# A minibinder against a Sphingobacterium plasmid mobilization protein

The target is a plasmid mobilization protein from Sphingobacterium.

Target sequence: MKDQLKKNKQTNILIRLTIEEKKMIQHFAKSEGSSTTDYLLSLGLKKVIISNRIEYLNDLRNYNFEISKIGNNINQLAKHVNQARKLKTIDSGSINVFEILMKEYLKNLAQANLFLKKVYSCFSKSI

Starting binder sequence: MSKEEVEKEKKKIKKEIKKLPKEDQEKQKKFLEKVDEVYKKKPENVEAVLLVLTHMVKVAKDAAILKKLLNN

The predicted pose of the binder on its target:
């Protein structure tokens, strides 16, 4: 076990709760996969969990911006490839390279979708 | 996020869902229906859920374009 001195707990805070309050807090902590202590600390301190959520949301926003740019390019590429295919102005070798690249991108989109579904489940689960 | 902001983002997502193949539309609509529950039970998560849904719809749209291109 790693010894993390600045995270070692040296003191306590005693909180008196009703039975119902204790059950609710325990339920919320469990729903986030946290101990009751860690749940209360994260809410009270606001630094660690809020910072991680803000960073994660910023990553999602940057990802959304990049996906929008790629989507516009893909739509334009699809128009060009379909036009060239109909006019037979592009050789079969070039078409095969485009197909390989597009199949690889489709595979990457499937992986991104699986990741996004996991994130969705994480944030949308109720207790 | 306010309720008004949530409804505005839901409307944007609904418009993008309509651009998908019908099979994909039904899948995305089911995810979108849960947003009201998230707002009521975990309002701190609602922005993340809306953002993820926006990404999911865009990924589905790009996948549909690529599948059509590869079939042609």
């Amino acid at each position: 076990m790693k010894d993390q001195l600045k995270k070692n707990k040296q003191t306590n805070i005693l909180i008196r709760l009703t039975i119902e309050e204790k059950k609710m807090i325990q339920h919320f902590a469990k729903s986030e996969g946290s101990s009751t202590t860690d749940y209360l600390l994260s809410l009270g301190l606001k630094k660690v969990i809020i910072s991680n959520r803000i960073e994660y949301l910023n990553d999602l926003r940057n990802y959304n911006f990049e996906i929008s740019k790629i989507g516009n390019n893909i739509n334009q590429l699809a128009k060009h490839v379909n036009q060239a295919r109909k006019l037979k102005t592009i050789d079969s070798g070039s078409i095969n390279v485009f197909e390989i690249l597009m199949k690889e991108y489709l595979k990457n989109l499937a992986q991104a979708n699986l990741f996004l579904k996991k994130v969705y489940s994480c944030f949308s689960k109720s207790i | 996020m306010s309720k008004e902001e949530v409804e505005k983002e839901k409307k944007k997502i609904k418009k993008e869902i309509k651009k998908l193949p019908k099979e994909d539309q039904e899948k995305q609509k089911k995810f979108l229906e849960k947003v009201d529950e998230v707002y009521k039970k975990k309002p701190e998560n609602v922005e993340a859920v809306l953002l993820v849904l926006t990404h999911m719809v865009k990924v589905a749209k790009d996948a549909a374009i690529l599948k059509k291109l590869l079939n042609n």

All structures and binding outcomes described here are computed predictions, not measurements.

## The two ends of the interface

The mutant L69V is predicted to bind about as well as the starting design, which remains the template, the best design so far. Near the end of binder helix 3, valine keeps leucine's contacts with target Ala78, Val81 and Met102 and its backbone hydrogen bond to target Arg85, so the shorter side chain appears sufficient.

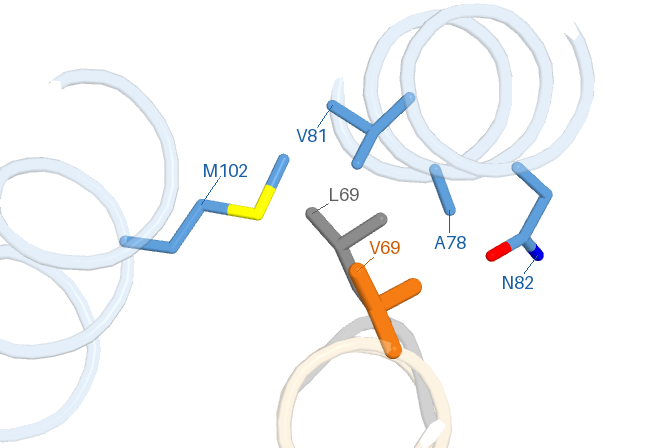
L69V beside target Ala78, Val81 and Met102, with the old side chain gray, the new one orange and target residues blue. The close-ups each come from a single predicted structure, whose polar contacts are dashed; the discussion ignores those that don't recur across predictions.

V38L/N45R also leaves expected affinity unchanged and is set aside. On binder helix 2, leucine meets target Ser124 as valine does. Early in helix 3, arginine gives up asparagine's hydrogen bonds to target Arg53 and the Phe123 backbone. It lies against both residues, which may offset the lost bonds and the like charge of Arg53.

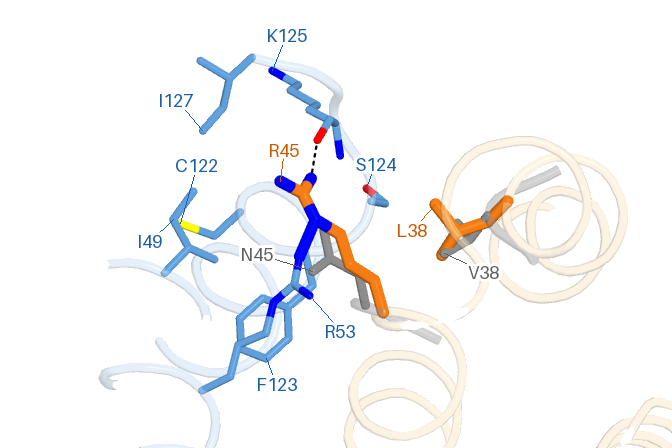
V38L/N45R with target Arg53, Phe123 and Ser124.

With F31M, on binder helix 2, the modelled interface is no better or worse, and the template stands. Methionine retains the contact and backbone hydrogen bond with target Tyr120. It loses target Lys117, but binder Met56 picks up that contact, perhaps in compensation.

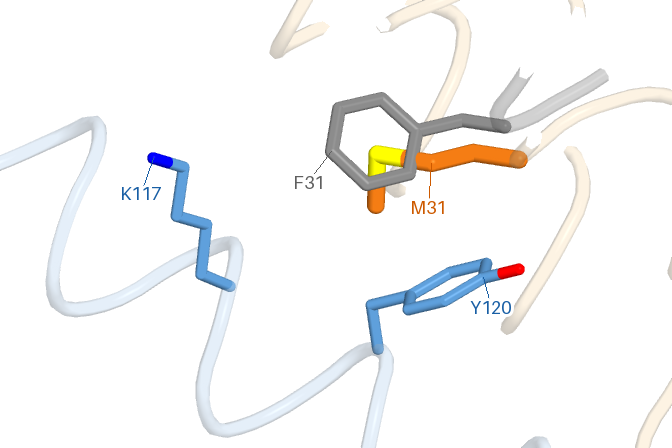
F31M with target Lys117 and Tyr120.

## The middle of helix 3

V52T is expected to be a stronger binder and becomes the template. Threonine, in binder helix 3, preserves valine's contacts with target Leu116, Val119 and Tyr120, and trades the one with Leu60 for a hydrogen bond to target Tyr56. The two side chains have nearly the same shape, so the new hydroxyl probably accounts for the gain.

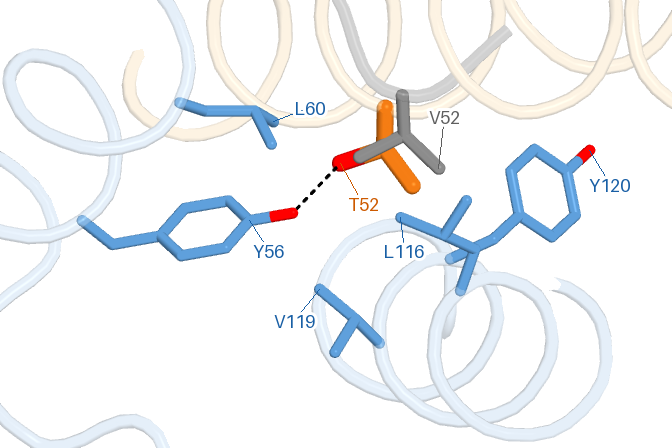
V52T among target Tyr56, Leu60, Leu116, Val119 and Tyr120.

At the same position, T52I brings a large predicted loss, and threonine stays. The complex cannot be modelled reliably, so the new contacts are unknown. Isoleucine is bulkier and has no hydroxyl for target Tyr56, though this may not explain the size of the effect.

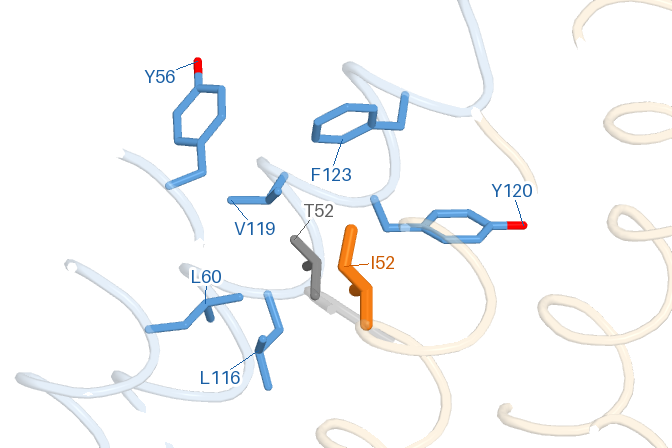
T52I with target Tyr56, Leu116, Val119 and Tyr120.

A48L/V59F is predicted to bind far more weakly and is discarded. In the template's helix 3, Ala48 touches target Leu57 and Phe123, while binder Val59 touches target Leu109 and Asn113. Larger side chains could crowd these sites, but the mutant has no dependable placement on the target, and neither replacement can be blamed alone.

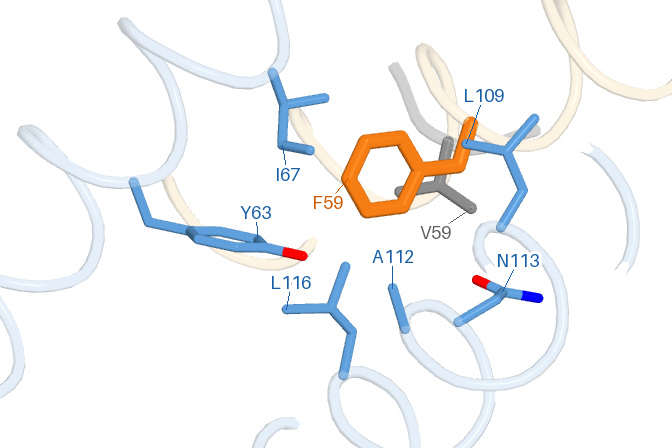
V59F with target Ile67, Leu109, Asn113 and Leu116.

## The helix tip and the loop

L70V, at the tip of binder helix 3, is expected to reduce affinity and is not kept. Leucine spans target Glu99, Met102 and Lys103, whereas valine falls short of Glu99. Reach seems to matter more here than at neighbouring position 69.

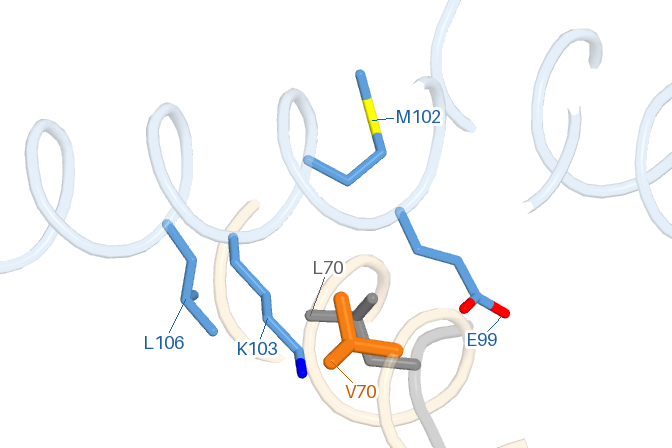
L70V with target Glu99, Met102 and Lys103.

The modelled interface deteriorates with K42H, in the binder loop before helix 3, so lysine stays. Histidine keeps lysine's contact with target Ser126, hydrogen-bonds to that residue's backbone and also touches target Lys125. These added contacts do not explain the loss.

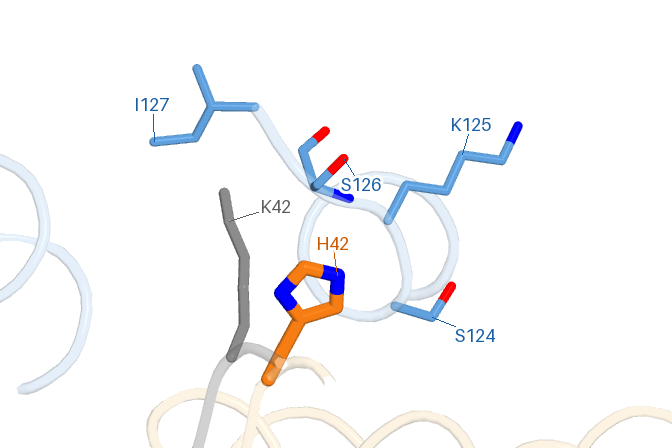
K42H with target Ser124, Lys125 and Ser126.

## Along the binding face

H55T/A63Q gives a large predicted gain, and both helix 3 replacements enter the template. Like histidine, binder Thr55 touches target Leu60, Tyr63 and Leu116, but its hydrogen bond goes to target Asn64 instead of the Leu60 backbone. Binder Gln63 rests against target Leu106 and Leu109, which alanine only grazes. Elsewhere, binder Asp62 gains a hydrogen bond to target Tyr105, and binder Lys42 one to the target Lys125 backbone, while a few packing contacts lapse. Better polar pairing and fuller packing may both help, but their shares cannot be separated.

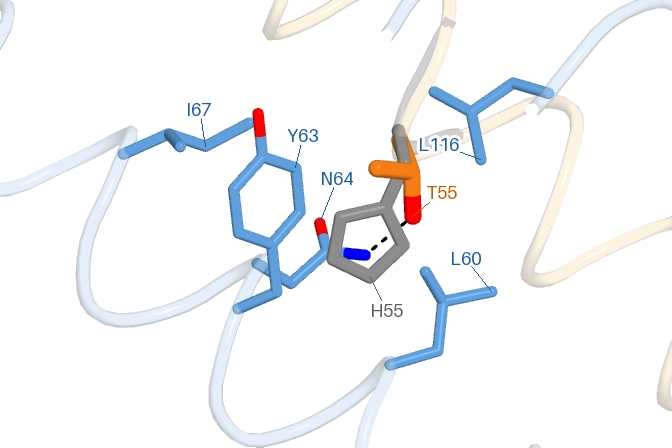
H55T with target Leu60, Tyr63, Asn64 and Leu116.

F31E/T52I is expected to be a weaker binder than this template and is dropped. Glutamate stays against target Tyr120 but loses phenylalanine's contact with target Lys117, despite their opposite charges. Isoleucine adds contacts with target Leu60, Val119 and Phe123 while forfeiting the hydrogen bond to Tyr56, and binder Asn45 loses its bond to target Arg53. The result agrees in direction with T52I alone, although either replacement could contribute.

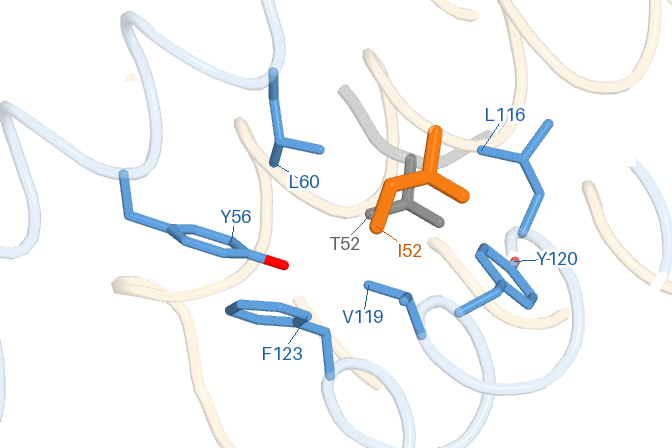
T52I with target Tyr56, Leu60, Val119 and Phe123.

D62Y is predicted to bind more tightly and becomes the template. In binder helix 3, aspartate's hydrogen bond to target Tyr105 gives way to tyrosine lying on target Gly71 and Ile74. Glycine leaves a hollow on a helix surface, and covering it with a ring plausibly explains the gain. Among other shifts, binder Val59 now reaches target Ile67, and binder Thr52 loses its hydrogen bond to target Tyr56.

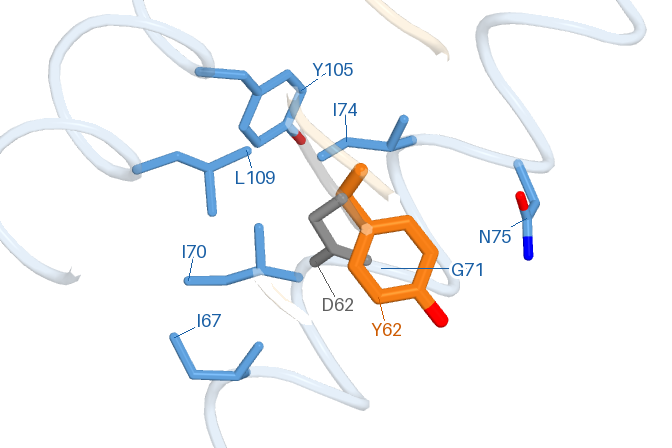
D62Y with target Gly71, Ile74 and Tyr105.

V38I, on binder helix 2, makes no appreciable difference to predicted binding and is not adopted. Isoleucine keeps valine's contact with target Ser124 and adds Ile127, the target's last residue, which may be too peripheral to matter.

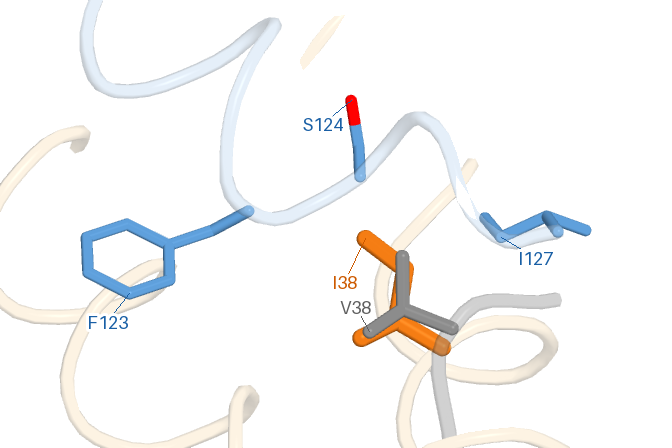
V38I with target Phe123, Ser124 and Ile127.

Expected affinity holds steady with T52V/T55I, and the template keeps both threonines. Binder Val52 adds a contact with target Leu60. Binder Ile55 loses the hydrogen bond to target Asn64 but gains contacts with target Tyr63 and Ile67, so nonpolar packing may make up for the polar bond.

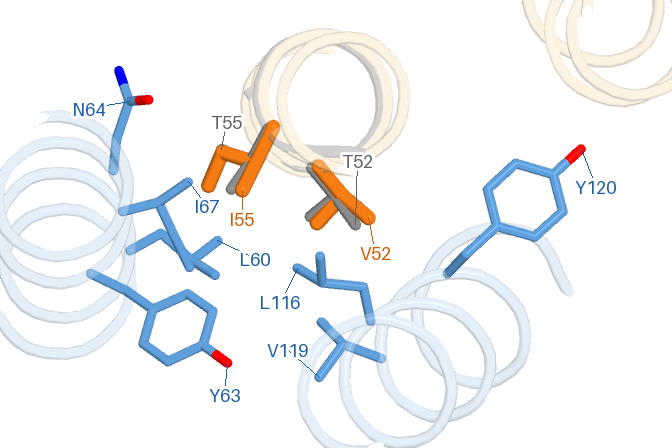
T52V/T55I with target Leu60, Tyr63, Asn64 and Ile67.

T52V alone is likewise neutral in the prediction and is not carried forward. Valine touches target Leu116, Val119 and Tyr120 as threonine does, plus Leu60. Threonine's earlier advantage has disappeared, perhaps because this template already lacks the bond to target Tyr56. The value of a replacement can thus depend on the rest of the design.

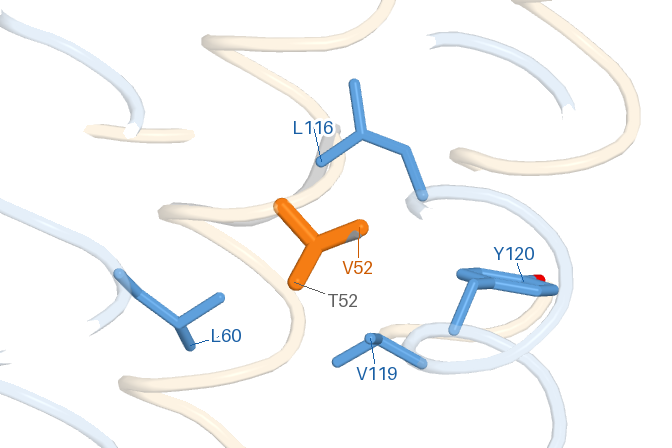
T52V with target Leu60, Leu116, Val119 and Tyr120.

## The margins and adjoining helix contacts

N72G has no evident effect on predicted binding, and the template is unchanged. Whether asparagine or glycine, the binder's last residue only brushes target Arg85, leaving little to gain or lose.

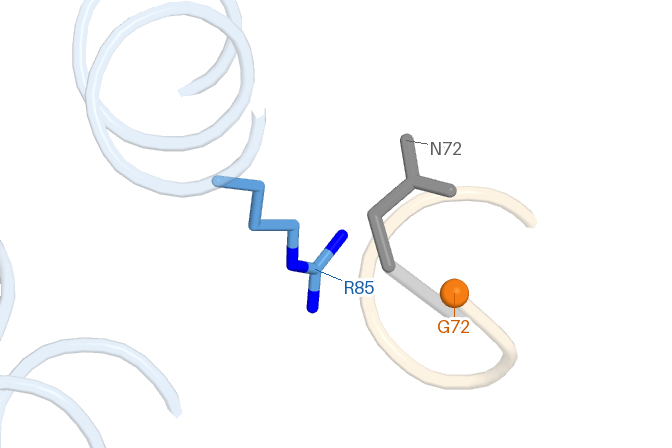
N72G with target Arg85.

With K42Y/M56A the modelled interface deteriorates sharply, and neither replacement is kept. In the binder loop, tyrosine loses lysine's contact with target Ser126 and scarcely reaches Lys125. In helix 3, alanine all but loses methionine's contact with target Leu116. Helix 2 loosens too: binder Phe31 loses its contact with target Lys117 and its backbone bond to Tyr120, and binder Val38 leaves target Ser124. Methionine may support this region, but the pair does not isolate its role.

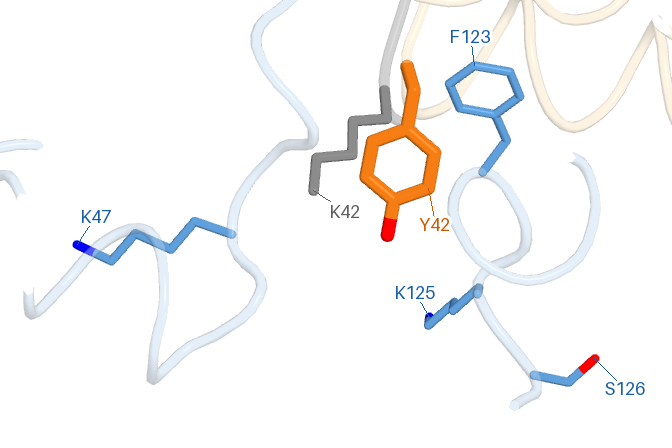
K42Y with target Phe123, Lys125 and Ser126.

I65L, late in binder helix 3, is expected to bind much like the template and is set aside. Isoleucine skims target Ile74, Asn75 and Ala78, while leucine settles more closely on Ile74 without apparent benefit.

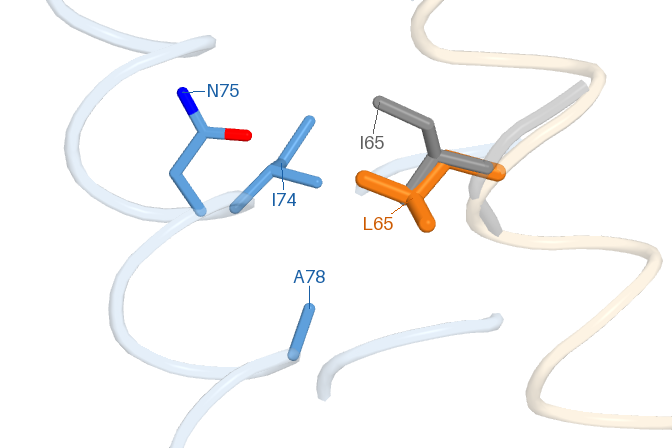
I65L with target Ile74, Asn75 and Ala78.

A predicted loss follows from L51Y, so binder helix 3 keeps its leucine. Leucine touches target Leu60 and Arg61, whereas tyrosine retains only Arg61. The rigid ring seems less able to nestle against the target's nonpolar Leu60.

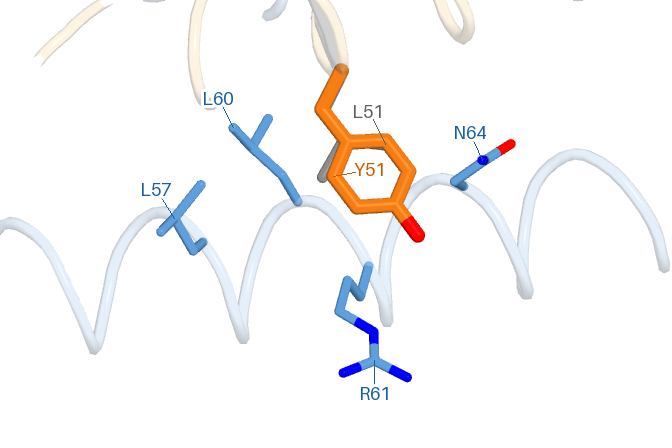
L51Y with target Leu57, Leu60, Arg61 and Asn64.

## The whole interface

The best design carries V52T/H55T/D62Y/A63Q. Its interface is modelled with confidence, and it is predicted to bind far more tightly than the starting design.

Final binder sequence: MSKEEVEKEKKKIKKEIKKLPKEDQEKQKKFLEKVDEVYKKKPENVEAVLLTLTTMVKVAKYQAILKKLLNN

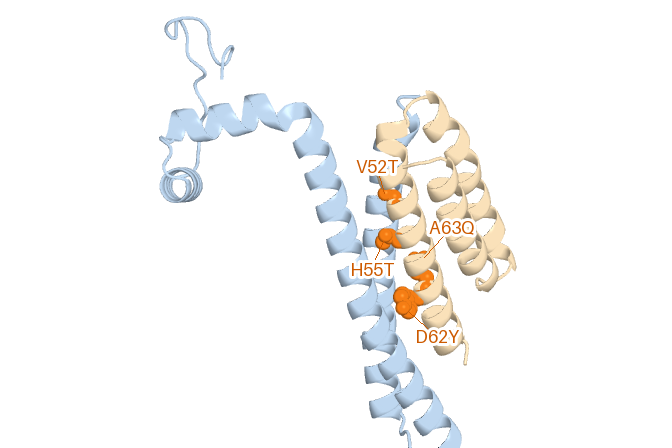
The final complex, with the target pale blue, the binder pale orange and side chains that differ from the start as orange spheres.

The predictions favor a long binder helix laid along the target's largely nonpolar helical surface. At one end, binder Ala48, Val49, Leu51, Thr52 and Met56 cover target Leu60, Leu116, Val119, Tyr120 and Phe123, helped by phenylalanine or methionine at binder position 31. At the other, binder Leu66, Leu69 and Leu70 gather around target Met102, with valine tolerated at 69 but leucine preferred at 70.

Between these ends, the predictions favor tyrosine at binder position 62, over target Gly71 and Ile74. They also favor binder Thr55 and Gln63, introduced together, the first bonding to target Asn64 and the second covering target Leu106 and Leu109. Binder position 52 suits a small branched residue, threonine or, in the final setting, valine, and isoleucine is tolerated at 55 alongside that valine.

The replacements to avoid, by prediction, are T52I, L51Y, L70V and K42H, along with the pairs A48L/V59F, K42Y/M56A and F31E/T52I. The changes tried at binder positions 38, 65 and 72 make little modelled difference.